Shaping a minibinder against nuclear transport factor 2

On nuclear transport factor 2 from Kluyveromyces lactis, hydrophobic side chains from several strands form a patch bordered by a helix and by loops rich in polar residues. A 73-residue minibinder with three helices covers this surface. Its structures and binding outcomes are all predictions, with no affinity measurements behind them.

Target sequence: MSVDFSSLAQQFTEFYYNQFDSDRTQLGNLYREQSMLTFETTQLQGAKDIVEKLVSLPFQKVAHRITTLDAQPASPNGDVLVMITGDLLIDEEQNPQRFSQVFHLMPEGSSYYVYNDIFRLNYSA

Starting binder: SRVFAALLREIYRLMFSITTKDPEFQRRAREMVKRYLKRMRATDDDEERERILREFEREFAEFMEELERRARQ

Predicted complex (target, then binder):
Amino acid sequence: MSVDFSSLAQQFTEFYYNQFDSDRTQLGNLYREQSMLTFETTQLQGAKDIVEKLVSLPFQKVAHRITTLDAQPASPNGDVLVMITGDLLIDEEQNPQRFSQVFHLMPEGSSYYVYNDIFRLNYSA
Amino acid sequence: SRVFAALLREIYRLMFSITTKDPEFQRRAREMVKRYLKRMRATDDDEERERILREFEREFAEFMEELERRARQ
């Protein structure tokens, strides 16, 4: 029974967003040199450049709130594709911004790292 | 309103395009966004909100030109 994909994705995403929202300078351990981030229209490769982009975002505080989370195998090799939709609360603004994010989680030892990461602010309409 | 949400989204899209580790530019960007969001919330007139966004876009463009100039120095 392969029920653990949803539990894995839920635990990883909660950990990721808790770390992001509390101190995003520490996210580097979740990426590797081969990792790629598409953040809106900017593409970056490597843990250093990815974290530099995330740290460069000029908000002081942020909260991710998950609305939906879906997970499934990305391939037969144990990697996992995670699709998230949710809300960002930025600084003191009361109006959340809708977002979508995809994580491609790759197994490494007894843990996972982010191999691909795609983030978009969603257009409301 | 849908117009208001779209205008806020555009402000954040521009904010997210900033790439700098300089704390002073980060602070200035946050303050700029805060001022324009406050102005947008202070009116119910979508035409006025659109004027506020265009003003933000002009100030943001000047900010980005300054950021690029400082990065070359």
């Amino acid at each position: 029974m392969s029920v653990d994909f949803s539990s894995l994705a839920q635990q990883f995403t909660e950990f990721y967003y808790n770390q992001f929202d509390s101190d995003r300078t520490q996210l580097g351990n979740l990426y590797r040199e081969q990792s790629m981030l598409t953040f809106e229209t900017t593409q970056l490769q490597g843990a250093k450049d990815i974290v530099e982009k995330l740290v460069s975002l000029p908000f002081q505080k942020v909260a991710h709130r998950i609305t939906t989370l879906d997970a499934q195998p990305a391939s037969p090799n144990g990697d996992v594709l995670v699709m998230i939709t949710g809300d960002l609360l930025i600084d003191e603004e009361q109006n959340p911004q809708r977002f979508s994010q995809v994580f491609h989680l790759m197994p490494e030892g007894s843990s996972y790292y982010v191999y691909n990461d795609i983030f978009r602010l969603n257009y409301s309409a | 309103s849908r117009v208001f949400a779209a205008l806020l989204r555009e402000i954040y899209r521009l904010m997210f395009s900033i790439t700098t580790k300089d704390p002073e530019f980060q602070r200035r960007a946050r303050e700029m966004v805060k001022r324009y969001l406050k102005r947008m919330r202070a009116t119910d007139d979508d035409e006025e909100r659109e004027r506020i966004l265009r003003e933000f876009e002009r100030e943001f463009a000047e900010f980005m030109e300054e950021l690029e100039r400082r990065a070359r120095q």

The binder's first helix lays Y12, M15 and F16 across the patch. The loop that follows runs past target E52, K53 and S56, and the second helix covers target P58. Each mutant is made from the best design so far, the incumbent, and compared with it.

We begin with T19S in the binder's loop, where threonine hydrogen bonds to target K53 and rests against S56. Predicted binding is improved, and the mutant becomes the incumbent. Serine keeps the K53 bond but gives up the S56 contact, while binder R30 gains a hydrogen bond to the target's P58 backbone. Removing a methyl group may let the loop and neighboring helix settle more comfortably.

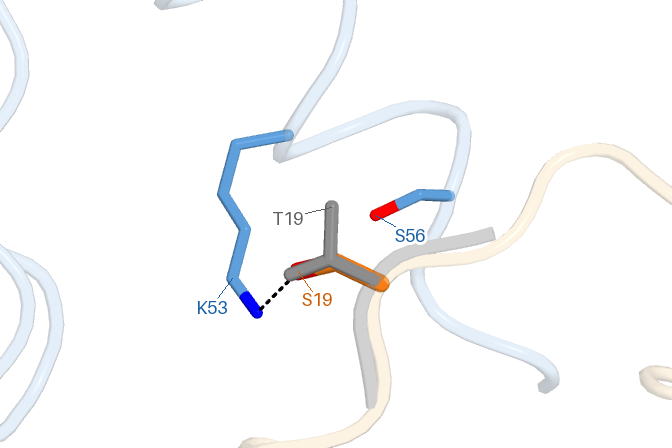
T19S is shown with the old side chain in gray, the new one in orange, and target K53 and S56 in blue. The close-ups each come from a single predicted structure, whose polar contacts are dashed; the text counts only contacts that most of the models share.

F16M/A29L/R70K changes each helix. F16 sits among target F39, L57, F59, L88, I90, F119 and L121, A29 touches P58, and R70 has no lasting target contact. Predicted binding is reduced. Methionine no longer reaches L88, I90 or F119, while L29 stays on P58 and K70 remains off the interface. Poorer hydrophobic packing is plausible, although the three mutations cannot be separated here.

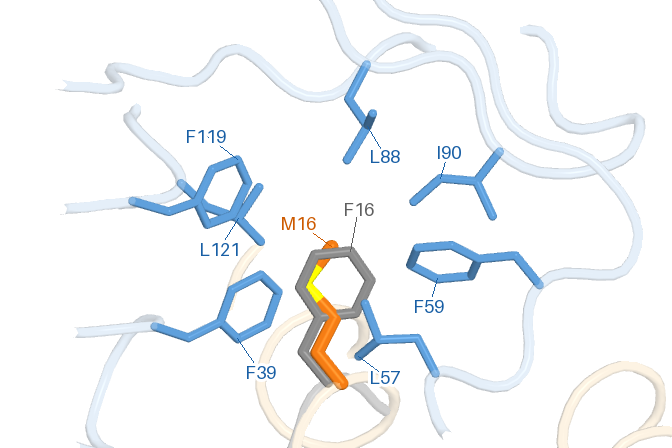
F16M is shown among target F39, L57, F59, L88, I90, F119 and L121.

In R2M/S17W/A29M, the original R2 has no stable partner, S17 grazes target K53, and A29 lies against P58. This combination reduces predicted binding. M2 gains a backbone hydrogen bond to target S124, but W17 and M29 find no new partners, and binder I18 loses its backbone bond to K53. The added bulk may disturb the loop without burying much more surface.

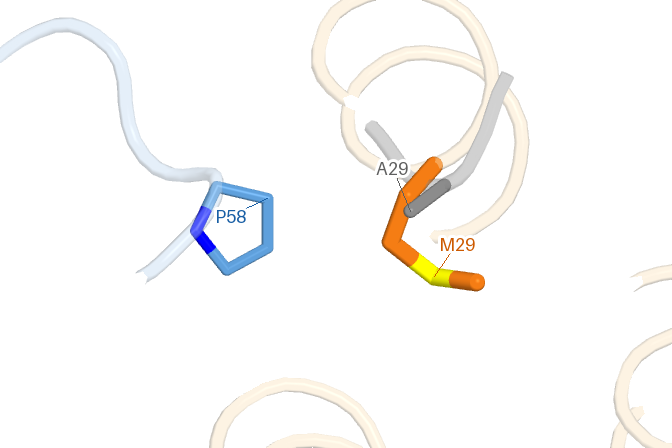
A29M is shown beside target P58.

R9I replaces a first-helix arginine that lies along target L121, N122 and Y123 and hydrogen bonds to the N122 backbone. Predicted binding is essentially unchanged, so the incumbent stays. Isoleucine retains only Y123, which binder A6 and E10 now also contact. Those gains may offset the loss of arginine's reach and hydrogen bond.

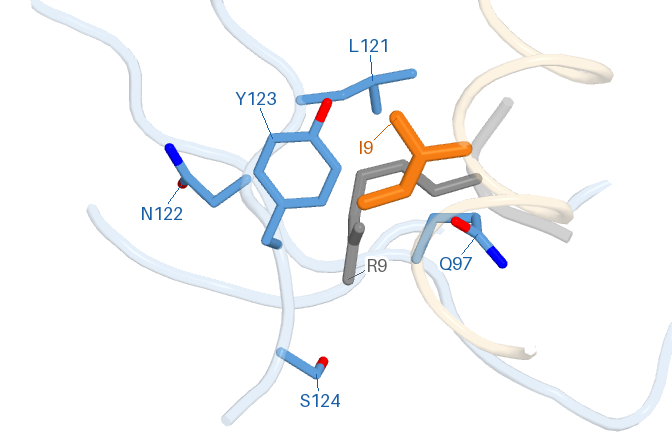
R9I is shown with target Q97, L121, N122, Y123 and S124.

Y12F/M15Y alters neighboring turns of the first helix. In the incumbent, Y12 touches target I90, E93 and Q97, and M15 touches P58 and F59. The pair improves predicted binding and is carried forward. F12 keeps the same partners, while Y15 holds on to P58 and F59, adds I90 and hydrogen bonds to target D91. Tyrosine seems suited to the patch's edge, offering a ring for packing and a hydroxyl for the polar rim, though Y12F may also contribute.

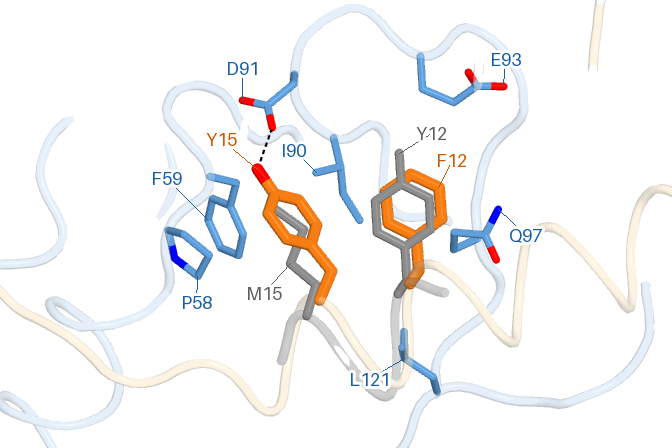
Y12F/M15Y is shown with target P58, F59, I90, D91, E93 and Q97.

I18V shortens a loop residue that leans on target P58. Predicted binding is reduced. Valine still touches the proline, but binder S19 loses its hydrogen bond to K53 and binder R9 loses its hold on L121. The exact shape of this side chain may help position the binder beyond its immediate contact.

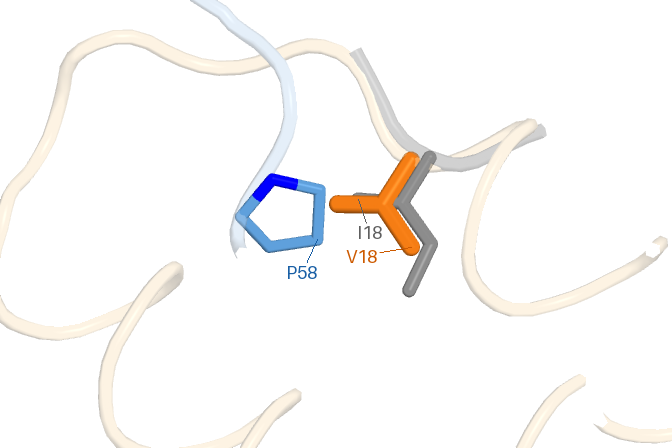
I18V is shown next to target P58.

F16M now appears alone, replacing a ring that contacts target F39, F59, L88, I90, F119 and L121. The result is reduced predicted binding. Methionine preserves the backbone hydrogen bond to target K53 but loses F59, L88 and I90. A slender, flexible chain probably fills this hollow less well than a rigid ring and costs more to hold still.

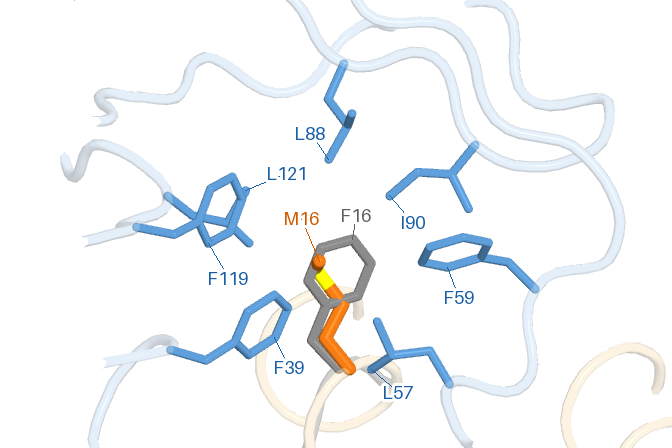
F16M is shown against target F39, L57, F59, L88, I90, F119 and L121.

F12Q/R30Y/L37H spans the first two helices. F12 contacts target I90, E93 and Q97, R30 lies along P58, F59 and Q60 while bonding to the P58 backbone, and L37 touches E93. Predicted binding is greatly reduced. No reliable bound arrangement emerges, so there are no new contacts to interpret. Losing the ring at 12 or the arginine at 30 could be responsible, and L37H cannot be excluded.

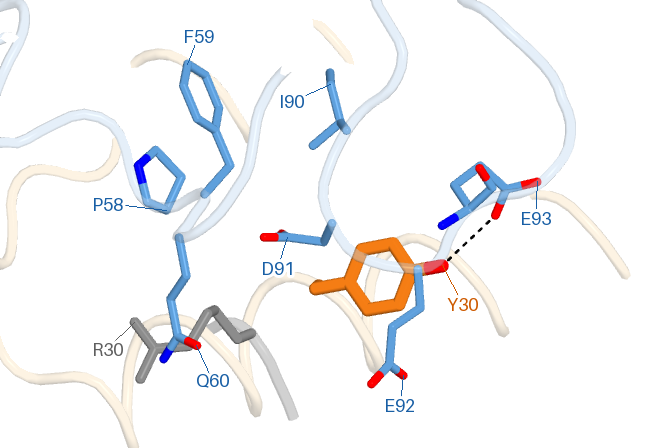
R30Y is shown with target P58, F59, Q60 and the stretch from I90 to E93.

F4Q/R9A replaces a phenylalanine that only brushes target N95 and an arginine that now bonds to the L121 and N122 backbones while resting on Y123. There is a slight reduction in predicted binding. Q4 makes no persistent contact, and A9 hardly reaches target Q97 and L121. New contacts from binder R2, A5 and R13 may cushion the loss.

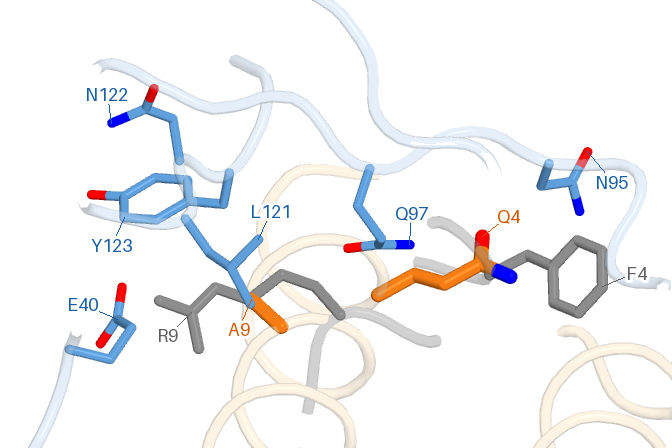
F4Q/R9A is shown near target N95, Q97, L121, N122 and Y123.

A5N/A6R/R9H changes that same arginine on target L121 to Y123, along with two alanines that have no regular partners. Predicted binding is slightly improved, and all three mutations join the incumbent. Histidine preserves the packing and the L121 backbone bond, R6 rests on Y123, and N5 skims Y123 and S124. The small gain may come from engaging the target's C-terminal tail with more of the first helix.

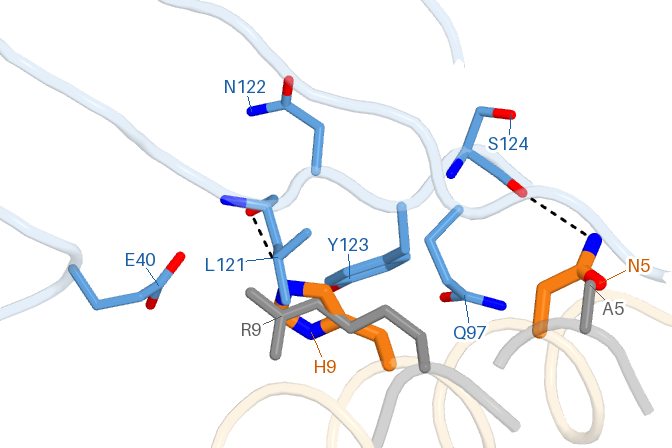
A5N/R9H is shown with target L121, N122, Y123 and S124.

F12N/R30L replaces the ring on target I90, E93 and Q97 and the arginine along P58, F59 and Q60. Predicted binding is sharply reduced, and the binder again has no dependable placement. Asparagine offers little hydrophobic surface, and leucine's side chain cannot hydrogen bond. With L37 intact this time, at least one of positions 12 and 30 appears important, but the pair does not reveal which.

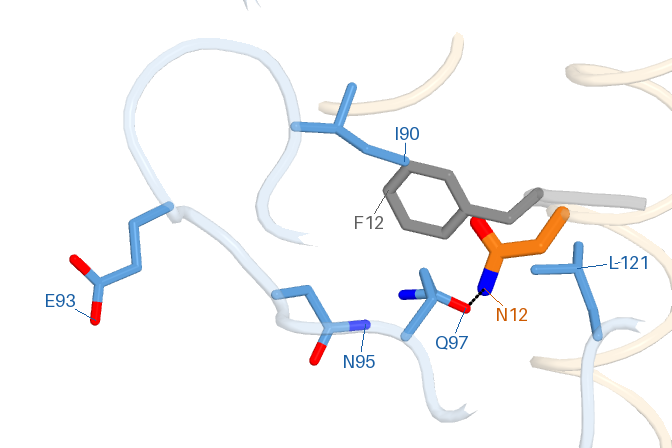
F12N is shown with target I90, E93, N95, Q97 and L121.

F12Y/F16M changes the phenylalanine beside target I90, E93 and Q97 and the one in the hydrophobic hollow. This mutant slightly reduces predicted binding. Y12 keeps its predecessor's partners, whereas M16 again loses F59, L88 and I90. Methionine is the likelier culprit given its result alone, and a new salt bridge from binder K34 to target E92 may soften the cost.

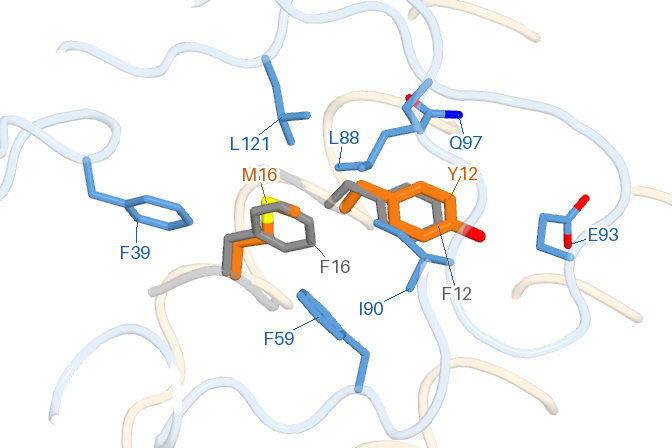
F12Y/F16M is shown among target F39, F59, L88, I90, E93, Q97 and L121.

I18L/Q26M alters a loop residue and a second-helix residue, both resting on target P58. Predicted binding is reduced by a large margin. Both replacements still touch P58, M26 and binder S19 gain contacts with S56, and binder A29 slips off P58. These modest shifts do not explain so large a drop.

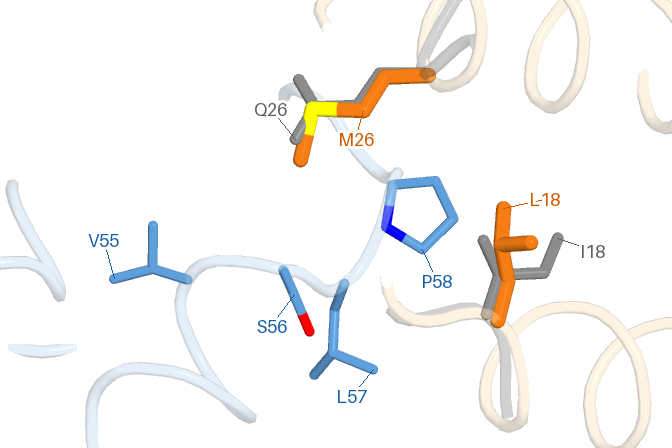
I18L/Q26M is shown beside target V55, S56, L57 and P58.

F16L puts a branched side chain in place of the ring among target F39, F59, L88, I90, F119 and L121. It leaves predicted binding about unchanged, and the incumbent keeps F16. Leucine contacts F39, L57, F59 and L121, so neither aromaticity nor reaching L88 and I90 seems essential. Methionine has those same partners in the earlier triple mutant, which suggests that leucine's advantage lies in its stiffer, more compact shape.

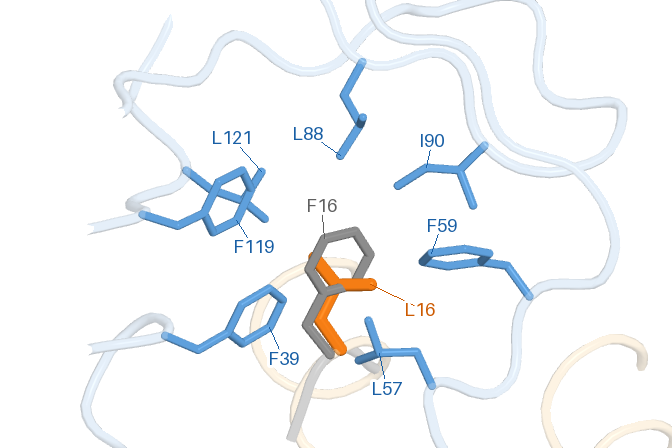
F16L is shown among target F39, L57, F59, L88, I90, F119 and L121.

L8N/Q26K replaces a first-helix leucine touching target N95 and the glutamine on P58. Predicted binding is improved, and both mutations are kept. N8 hydrogen bonds to target Q97. K26 lies against S56 and P58 and bonds to the V55 and L57 backbones, while binder S19 gains a bond to S56. Lysine's amino group suits exposed backbone carbonyls, and the new bonds together may outweigh its closeness to the positively charged target R24. Either mutation could supply the gain.

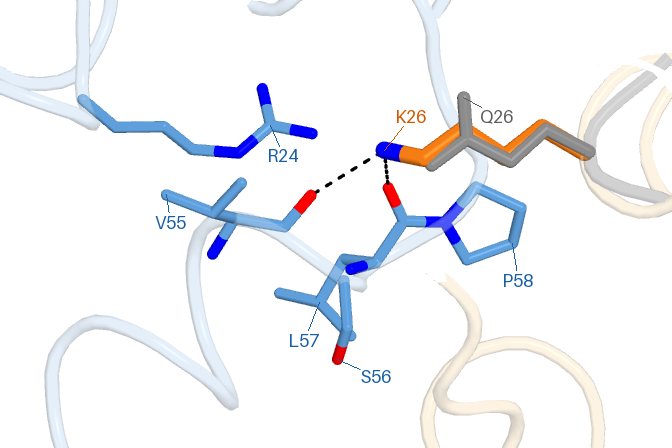
Q26K is shown with target R24, V55, S56, L57 and P58.

The best design overall carries A5N/A6R/L8N/R9H/Y12F/M15Y/T19S/Q26K. Its predicted binding is greatly improved over the start, and its interface is modelled with confidence.

Final binder: SRVFNRLNHEIFRLYFSISTKDPEFKRRAREMVKRYLKRMRATDDDEERERILREFEREFAEFMEELERRARQ

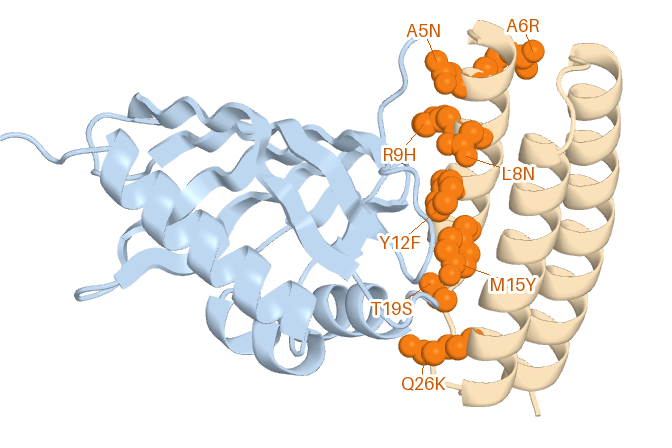
The final complex is shown with the target in pale blue, the binder in pale orange, and side chains that differ from the start as orange spheres.

Against this target, the predictions favor a hydrophobic center ringed by hydrogen bonds. Binder position 16 suits phenylalanine, or about equally leucine, over target F39, F59 and L121. Position 12 suits an aromatic ring against I90 and Q97, with tyrosine at 15 spanning from P58 to D91. Around target P58, the favored set is isoleucine at 18, alanine at 29, and lysine at 26 and arginine at 30 to bond with the target's backbone. Serine at 19, asparagine at 8 and histidine at the fairly tolerant position 9 supply further hydrogen bonds, though several of these preferences rest on grouped mutations.

The predictions argue against methionine at 16, valine at 18, the I18L/Q26M pair and the bulky R2M/S17W/A29M combination. Above all, they disfavor putting a polar amide at 12 while also removing the arginine at 30.